# Side-chain replacements in a nanobody directed at CheD

The site on CheD, a probable chemoreceptor glutamine deamidase from an unclassified Spirochaetota bacterium, posed a mixed chemical problem. It was built largely from loops, where hydrophobic side chains lay among charged groups and exposed backbone. A binder had to cover the nonpolar surface while giving partners to any polar groups that it shielded from water. All structures and binding changes described here were computational predictions, and none was measured.

Target sequence: MAFELINVGIADYGVSRSPDILRTILGSCVGICIYDPQSKIGGLSHIMLPTSKREYVNIRKYADTAIPAMLLDMEKMGCSRNSLIAKITGGATMFKHTENSLMGDIGKNNITTVRKILTNLGIKIVAEDVGGDYGRTIDFYLETGEVKIKTIGKETKII

Starting nanobody (VHH) sequence: EVQLVESGGGVVQPGRSLRLSCAASGFTLDDYTMHWVRQAPGKGLEWIGNIIDPDYLNYNPSLKSLVTISRDDSTNTLYLQMNSLRAEDTAIYYCARDDGDFAYFLYLKLSAYWGKGTLVTVSS

Computed backbone of the complex, before any changes:
């Protein structure tokens, strides 16, 4: 039962298959977990912003370019587009003193845009753990499709 | 190798302005959220603000009128402009790279992705 733990950094995504685990750490950024239960292929995208206002940028940093690019890579591995489900997490407001700031708005804008993109692509969001005021470490288990969420001072949650 | 090198600190008189620099190497600034943080003598860490890209900047509300964060992507350098300096602005100033959990960063002592800091002393 050999697996790899694959760390997905900020403004990046990773794709793999069972039994690998995709990991990222989220504050105000959003993690998008897309999974094909039939082939057990999955992708984890760690986006920072909803859309780019500039040309020639890292396409993995933005929801509207990262999600389509990740889906293409998953399809190249053999997943079925019609089988895909999604789970999303993150989008926290990390500084209570900035609750009326653009940081809070950015988290909400990311979540709103990710929901819109996934809906437009016909990918059902089957679970969410978004918002709040705390950071999350997530492990996306490709063997099961489960997303384990660890937060300092809270019980581990599985979605 | 990831490195962050702050510079531009020193002794300044109250009411003056100062611009700090943070030269980054081993990664592209635009791929990360970058923060400025300071630590006054005997105090905890205080978040100053961040930059996600040129159109998305956030500031600590208590410091917003006194500071401006910017960067130059062609030189991979982050800047902190500070105006109307006061004695209470005396601190070591750090730039920090956010790998996705800035709240966890505030709980940890200096990590591998912090600069060494640059001391600003505001003194008559």
């Amino acid at each position: 039962m050999a697996f790899e733990l694959i760390n997905v950094g900020i403004a990046d995504y990773g794709v793999s298959r069972s039994p690998d685990i995709l990991r990222t750490i989220l504050g105000s950024c959003v993690g998008i977990c897309i999974y094909d239960p039939q082939s057990k292929i999955g992708g984890l995208s760690h986006i920072m912003l909803p859309t780019s206002k500039r040309e020639y940028v890292n396409i993995r940093k933005y929801a509207d370019t990262a999600i389509p690019a990740m889906l293409l890579d998953m399809e190249k591995m053999g997943c079925s587009r019609n089988s895909l489900i999604a789970k999303i997490t993150g989008g926290a407001t990390m500084f209570k003193h900035t609750e009326n700031s653009l940081m809070g708005d950015i988290g909400k804008n990311n979540i709103t845009t990710v929901r819109k993109i996934l809906t437009n692509l016909g990918i059902k969001i089957v679970a969410e753990d978004v918002g709040g005021d705390y950071g999350r470490t997530i492990d996306f288990y490709l063997e099961t499709g489960e997303v384990k969420i660890k937060t300092i001072g809270k019980e581990t949650k599985i979605i | 190798e990831v490195q962050l090198v702050e510079s531009g600190g020193g002794v300044v008189q109250p009411g003056r302005s100062l611009r700090l620099s943070c030269a980054a190497s081993g990664f592209t600034l635009d791929d990360y959220t970058m923060h400025w943080v300071r630590q006054a003598p005997g105090k905890g860490l205080e978040w100053i603000g961040n930059i996600i890209d040129p159109d998305y900047l956030n500031y600590n509300p208590s410091l917003k009128s006194l500071v401006t964060i910017s960067r130059d992507d062609s030189t991979n350098t982050l800047y902190l402009q500070m105006n109307s300096l006061r004695a209470e602005d005396t601190a070591i100033y750090y730039c920090a790279r956010d790998d996705g959990d800035f709240a966890y960063f505030l709980y940890l002592k200096l990590s591998a992705y912090w600069g060494k800091g640059t001391l600003v002393t505001v003194s008559s």

Residues are numbered sequentially along each chain, without an antibody numbering scheme. Each design was made from the running best and compared with it.

## 1. T33V and D99E

Binder Thr33 in CDR1 grazed target Ile10 and Met48, and binder Asp99 in CDR3 grazed target Ile10, Ile25 and His46. The binder was changed by T33V and D99E, with essentially no net effect on predicted binding. Val33 only brushed target Met48 and Glu99 had no steady partner, although binder Asp101 gained hydrogen bonds to target Gly27 and His46. The starting design remained the running best.

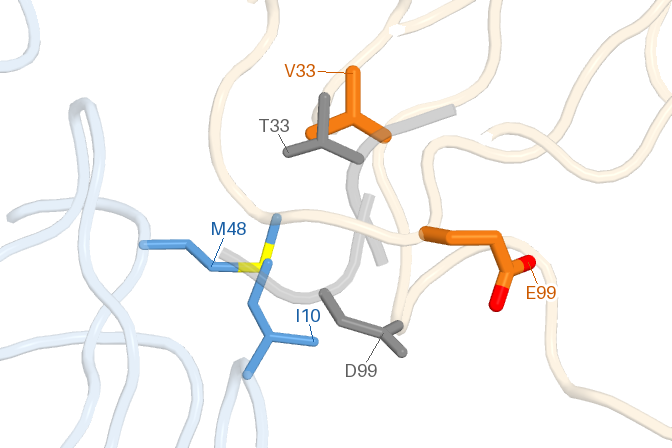
T33V and D99E near target Ile10 and Met48, with old side chains gray, new ones orange and target residues blue. Each close-up shows one of several predicted models, with close polar atoms joined by dashes; only those that persist from model to model count as bonds in the text.

## 2. D31N

Binder Asp31 in CDR1 hydrogen-bonded to target Asn58. D31N was predicted to be affinity-enhancing and was carried forward. Asn31 kept the bond, and binder Tyr107 settled against target Ile152. A neutral amide, able to both donate and accept hydrogen bonds, may have suited this spot better than a carboxylate.

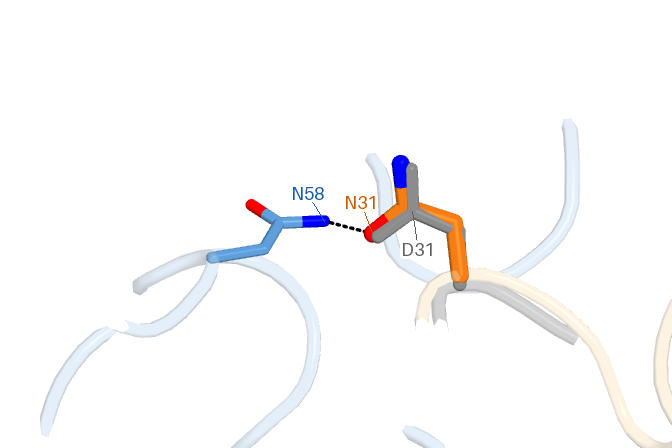
D31N beside target Asn58.

## 3. P54E, N58L, Y59I and A103F

In the binder's CDR2, Pro54 rested on target Arg54, Asn58 contacted target Met103 and hydrogen-bonded to its backbone, and Tyr59 had no stable contact. In CDR3, Ala103 lay against target Met94. What P54E, N58L, Y59I and A103F did together was sharply reduce predicted binding, and they were dropped. The complex could not be modelled reliably, so no contacts were available to explain the loss.

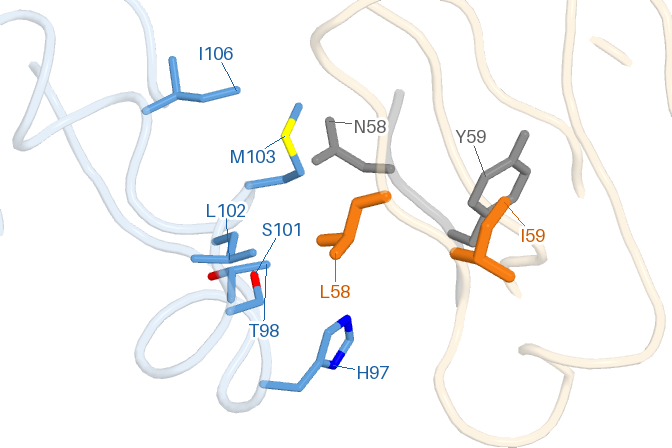
N58L and Y59I near target Thr98, Leu102 and Met103.

## 4. Y32A, Y56H, D101S and F105L

Binder Tyr32, Tyr56 and Asp101 lay against target Ile10, Leu49 and Gly27, respectively, and binder Phe105 grazed target Phe95. The affinity prediction for Y32A, Y56H, D101S and F105L was a decline from the running best. His56 contacted target Leu49 and Ile106, but the other new residues made faint contact at most, and binder Asp53 lost its salt bridge to target Arg54. Looser packing may have contributed, though no replacement was isolated.

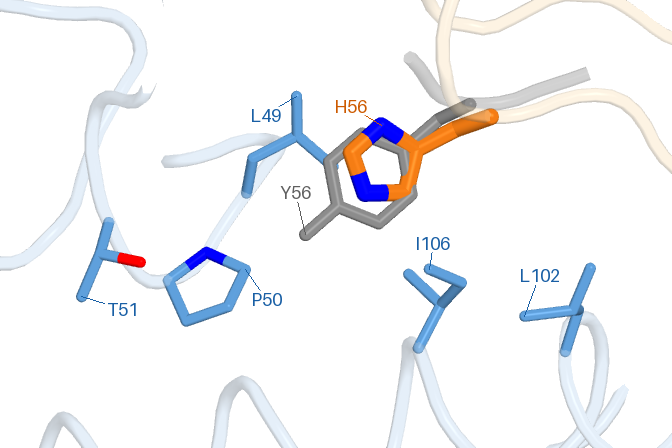
Y56H near target Leu49 and Ile106.

## 5. G100A, D101G, A103T and Y104D

In the binder's CDR3, Gly100 brushed target Ile10 and His46, Asp101 rested on target Gly27, Ala103 met target Met94, and Tyr104 had no lasting contact. The variant with G100A, D101G, A103T and Y104D was predicted to be affinity-enhancing and became the running best.

Binder Ala100, Gly101 and Thr103 formed backbone-to-backbone hydrogen bonds with target Gly27, Ser28 and Phe95, respectively. Ala100 also met target Ile25, Thr103 fitted against target Gly27, Ala92, Asp133 and Tyr134, and Asp104 grazed target Phe95. Binder Tyr107 bonded to the backbone of target Gly135. The replacements together probably seated the loop more closely.

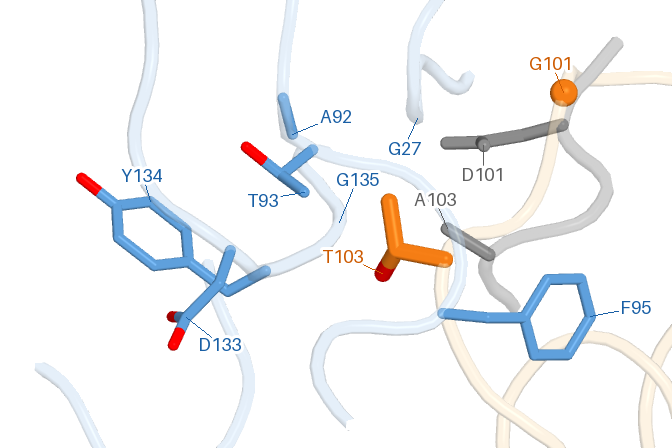
A103T and D101G near target Gly27, Phe95, Asp133 and Tyr134.

## 6. N31L

Binder Asn31 hydrogen-bonded to target Asn58. The binder was changed by N31L, and a large predicted impairment followed. Leu31 touched target Asn58, but its side chain could not hydrogen-bond, which probably left that amide poorly satisfied. A salt bridge to target Arg54 also passed from binder Asp30 to Asp55. Asn31 was retained.

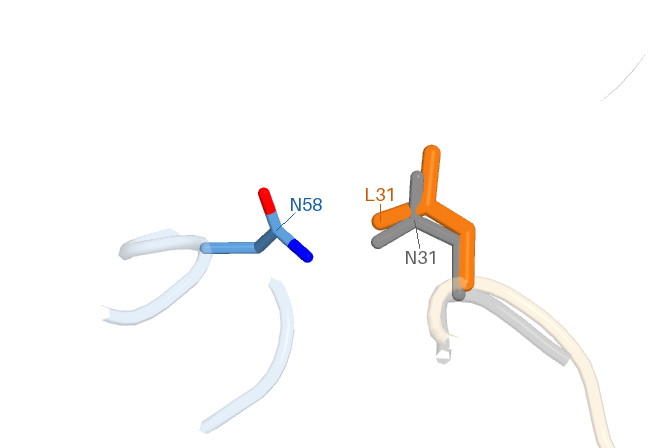
N31L beside target Asn58.

## 7. L29I and F105I

Binder Leu29 in CDR1 had no persistent target contact, and Phe105 in CDR3 only brushed target Phe95. L29I with F105I was computed to be affinity-enhancing, and both were carried forward. Neither isoleucine added contacts, but binder Asn31 reached target Ala11, and binder Ala100 gained backbone hydrogen bonds with target Ser28 and Cys29. The benefit was probably indirect, perhaps through β-branched side chains shaping the loops.

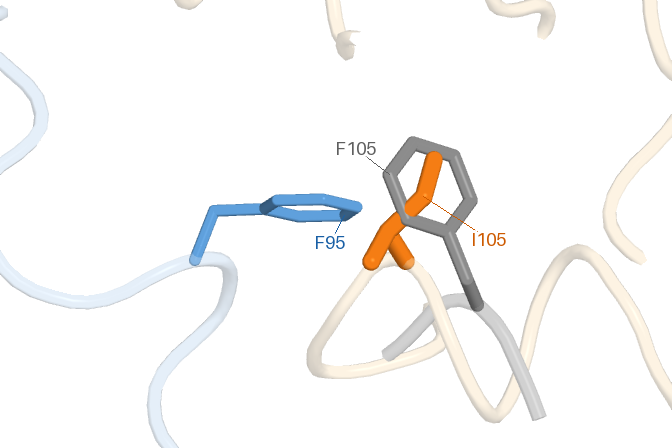
F105I beside target Phe95.

## 8. N31F

Binder Asn31 now lay against target Ala11 while bonding to target Asn58. What N31F did was greatly reduce predicted binding. Phe31 leaned on target Asn58 but kept neither the bond nor the contact with target Ala11, and binder Asp53 lost its salt bridge. As with leucine, a bulky nonpolar group appeared to suit the position poorly.

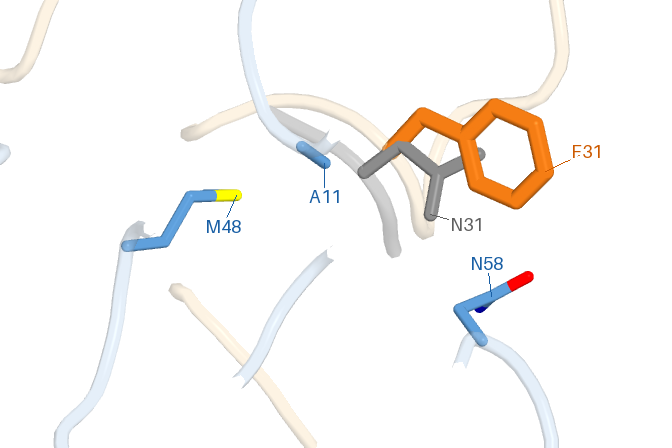
N31F near target Ala11, Met48 and Asn58.

## 9. D53S

Binder Asp53 in CDR2 touched target Leu49, formed a salt bridge with target Arg54 and hydrogen-bonded to target Tyr62. Predicted affinity for D53S showed no clear departure from the running best, which was kept. Ser53 retained only the Leu49 contact, while binder Ile52 gained packing against target Met48, Met94 and Ile106. That packing may have offset the lost polar interactions.

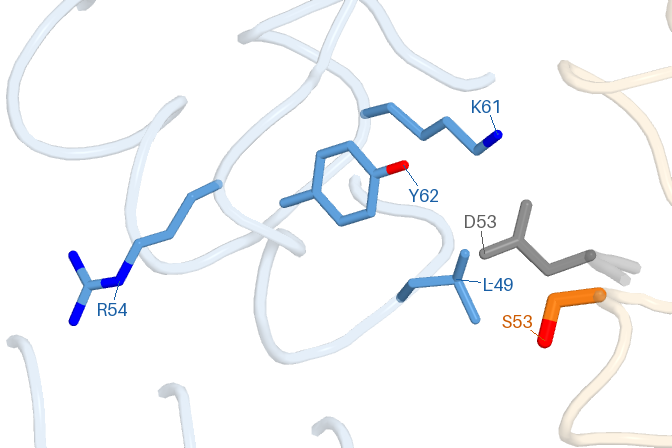
D53S near target Leu49, Arg54, Lys61 and Tyr62.

## 10. F102V

Binder Phe102 in CDR3 lightly touched target Ile25, Met94 and Phe95. Variant F102V was predicted to be affinity-lowering. Val102 no longer reached target Ile25, and binder Asp30 and Asp53 lost their salt bridges to target Arg54. The ring may have supported the binding geometry, since its faint direct contacts explained little.

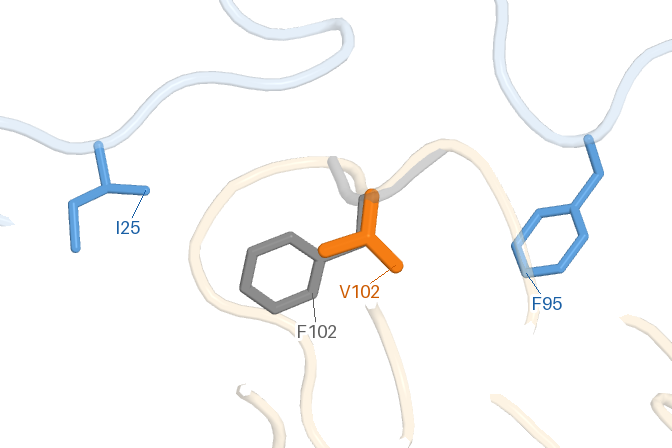
F102V near target Ile25 and Phe95.

## 11. D98E

Binder Asp98 in CDR3 made only glancing contact with target Ile10 and Met94. The binder was changed by D98E, and predicted binding was severely impaired. Glu98 had no steady target partner, and contacts were lost in the framework, CDR2 and CDR3, including that of binder Trp47 with target Phe95. Because charge was conserved, the extra methylene probably disturbed the loop's structure.

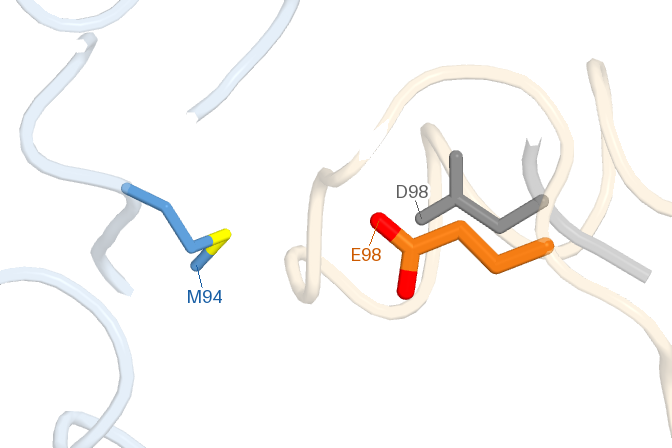
D98E beside target Met94.

## 12. N31D, A100G, T103L and D104Y

Binder Asn31 contacted target Ala11 and Asn58, and binder Ala100 lay along target Ile25 to Cys29. Binder Thr103 hydrogen-bonded to target Asp133 and Phe95, the latter also grazed by binder Asp104. The combination of N31D, A100G, T103L and D104Y was predicted to be strongly affinity-reducing.

Asp31 kept only its hydrogen bond, Gly100 held only target Gly27, and Tyr104 brushed target Met94. Leu103 exchanged hydrogen bonds for packing against target Met94 and Phe95. Weaker backbone pairing was a plausible cause, but the replacements were not separated here.

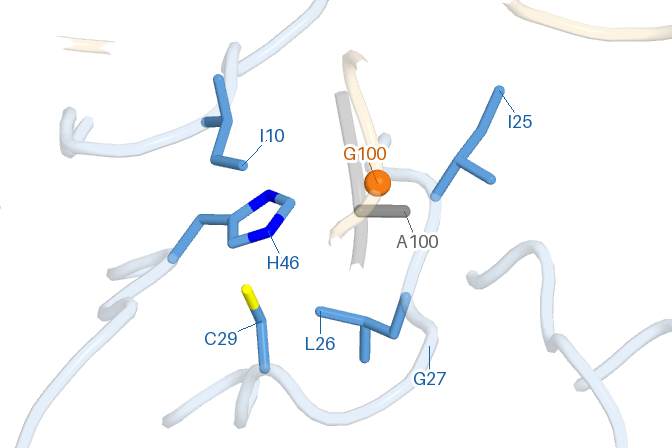
A100G near target Ile25, Leu26, Gly27 and Cys29.

## 13. N31S

Binder Asn31 engaged target Ala11 and Asn58. The effect of N31S was to reduce predicted binding. Ser31 preserved the hydrogen bond but did not rest on target Ala11. The decline was milder than with leucine or phenylalanine, suggesting that polarity mattered and that asparagine's longer reach added to it.

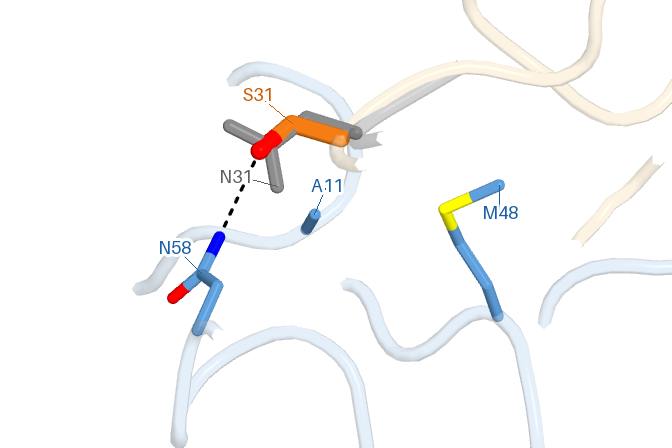
N31S near target Ala11, Met48 and Asn58.

## 14. D104M and Y107V

Binder Asp104 grazed target Phe95, while binder Tyr107 lay over target Tyr134 and Gly135 and bonded to the glycine's backbone. The affinity prediction for D104M with Y107V was a decline from the running best. Val107 lost those contacts, Met104 only brushed target Phe95 and Asp133, and binder Thr103 lost packing against target Asp133 and Tyr134. A weaker hold on this target loop was the likely cause, to which either replacement could have contributed.

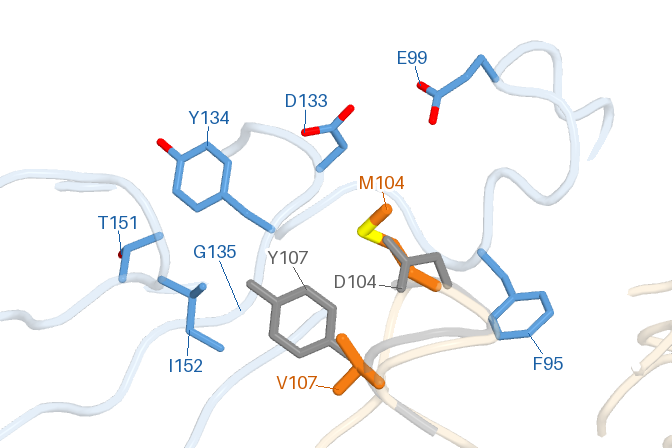
Y107V and D104M near target Phe95, Asp133, Tyr134 and Gly135.

## 15. I105L

Binder Ile105 made marginal contact with target Phe95. Variant I105L was predicted to be affinity-preserving and was not adopted. Leu105 touched the same residue just as lightly, suggesting that this peripheral position accepted either isomer and did not require β-branching.

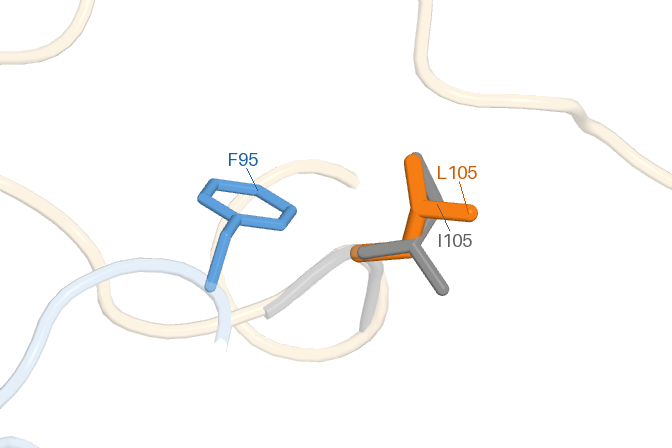
I105L beside target Phe95.

## 16. D99E and D104G

Binder Asp99 brushed target Ile10, Ile25 and His46, and binder Asp104 brushed target Phe95. The binder was changed by D99E and D104G, and a predicted impairment followed. The light contacts persisted, but binder Asn31 lost target Ala11 and binder Thr103 lost target Tyr134. The tolerance of D99E in design 1 pointed tentatively to D104G, although the backgrounds differed.

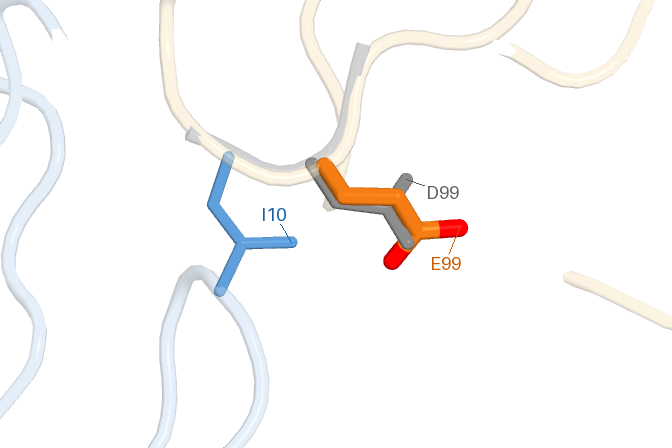
D99E beside target Ile10.

## 17. Y59N, A100R, G101A and Y107L

Binder Tyr59 grazed target Thr98, binder Ala100 and Gly101 paired with the target backbone at Gly27 to Cys29, and binder Tyr107 covered target Tyr134 and Gly135. Together, Y59N, A100R, G101A and Y107L were computed to be strongly affinity-reducing. Arg100 still touched target Ile25, but the backbone pairing vanished, and Asn59 and Leu107 had no stable contacts. Larger side chains at binder positions 100 and 101 may have held the loop away, though their share was not isolated.

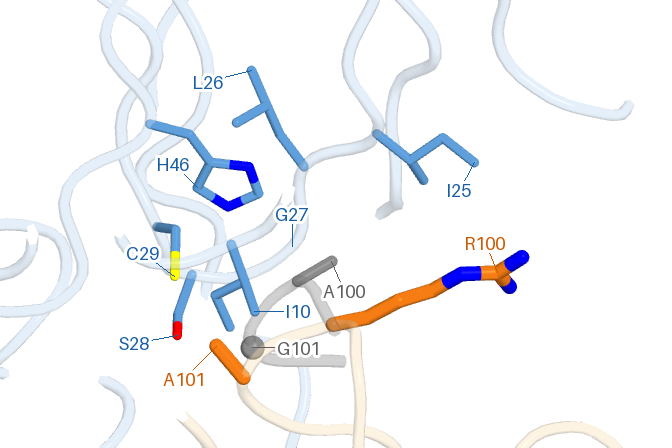
A100R and G101A near target Ile25, Gly27, Ser28 and Cys29.

## 18. D104Y

Binder Asp104 only skimmed target Phe95. What D104Y did was greatly reduce predicted binding. Tyr104 hydrogen-bonded to the backbone of target Asp133, while binder Thr103 lost its own bond there and binder Ala100 lost its bond to target Cys29. The new contact apparently came at the expense of the loop's wider fit. This replacement may also have accounted for much of the loss in design 12.

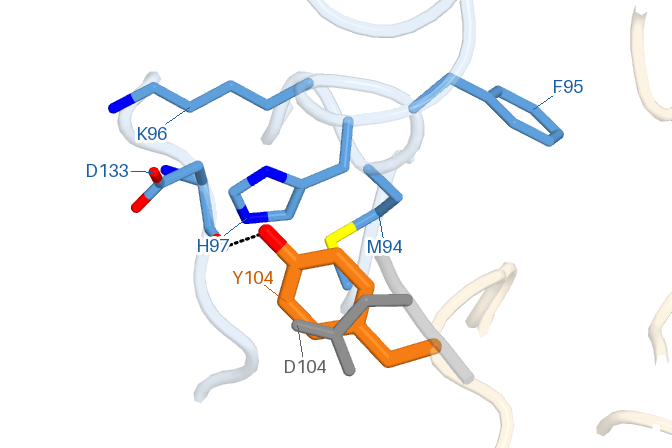
D104Y near target Met94, Phe95 and Asp133.

## Final design

Design 7 was the overall best and was predicted to bind far better than the starting nanobody. It carried L29I, D31N, G100A, D101G, A103T, Y104D and F105I.

Final sequence: EVQLVESGGGVVQPGRSLRLSCAASGFTIDNYTMHWVRQAPGKGLEWIGNIIDPDYLNYNPSLKSLVTISRDDSTNTLYLQMNSLRAEDTAIYYCARDDAGFTDILYLKLSAYWGKGTLVTVSS

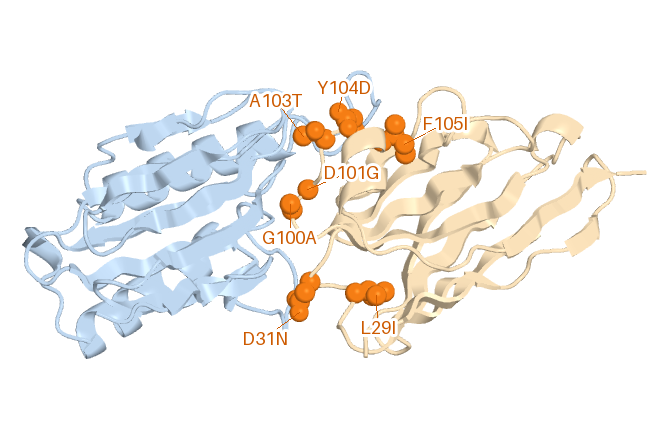
The final complex, with the target pale blue, the binder pale orange and side chains that differ from the start as orange spheres.

## What the predictions favored

The predictions favored a CDR3 that paired with the target's backbone. Small binder residues, Ala100 and Gly101, lay along target Gly27 to Cys29, while binder Thr103 and Tyr107 combined packing with hydrogen bonds at target Asp133 to Gly135. These positions were only changed in groups, so their individual roles remained inferences. In CDR1, single replacements favored a neutral amide at position 31, facing target Asn58, over acidic, shorter or hydrophobic alternatives.

Binder Ile52 and Tyr56 covered target Leu49, and binder His35, Trp47 and Leu108 met target Phe95. Binder Asp30, Asp53 and Asp73 faced the basic patch around target Arg54, although serine served about as well at position 53.

The predictions also favored keeping binder Asp98, Phe102 and Asp104, which probably supported the loop despite making little direct contact. They disfavored a longer acid at 98, valine in place of the ring at 102, tyrosine at 104, bulky nonpolar residues at 31, and combinations that broke the backbone pairing of CDR3.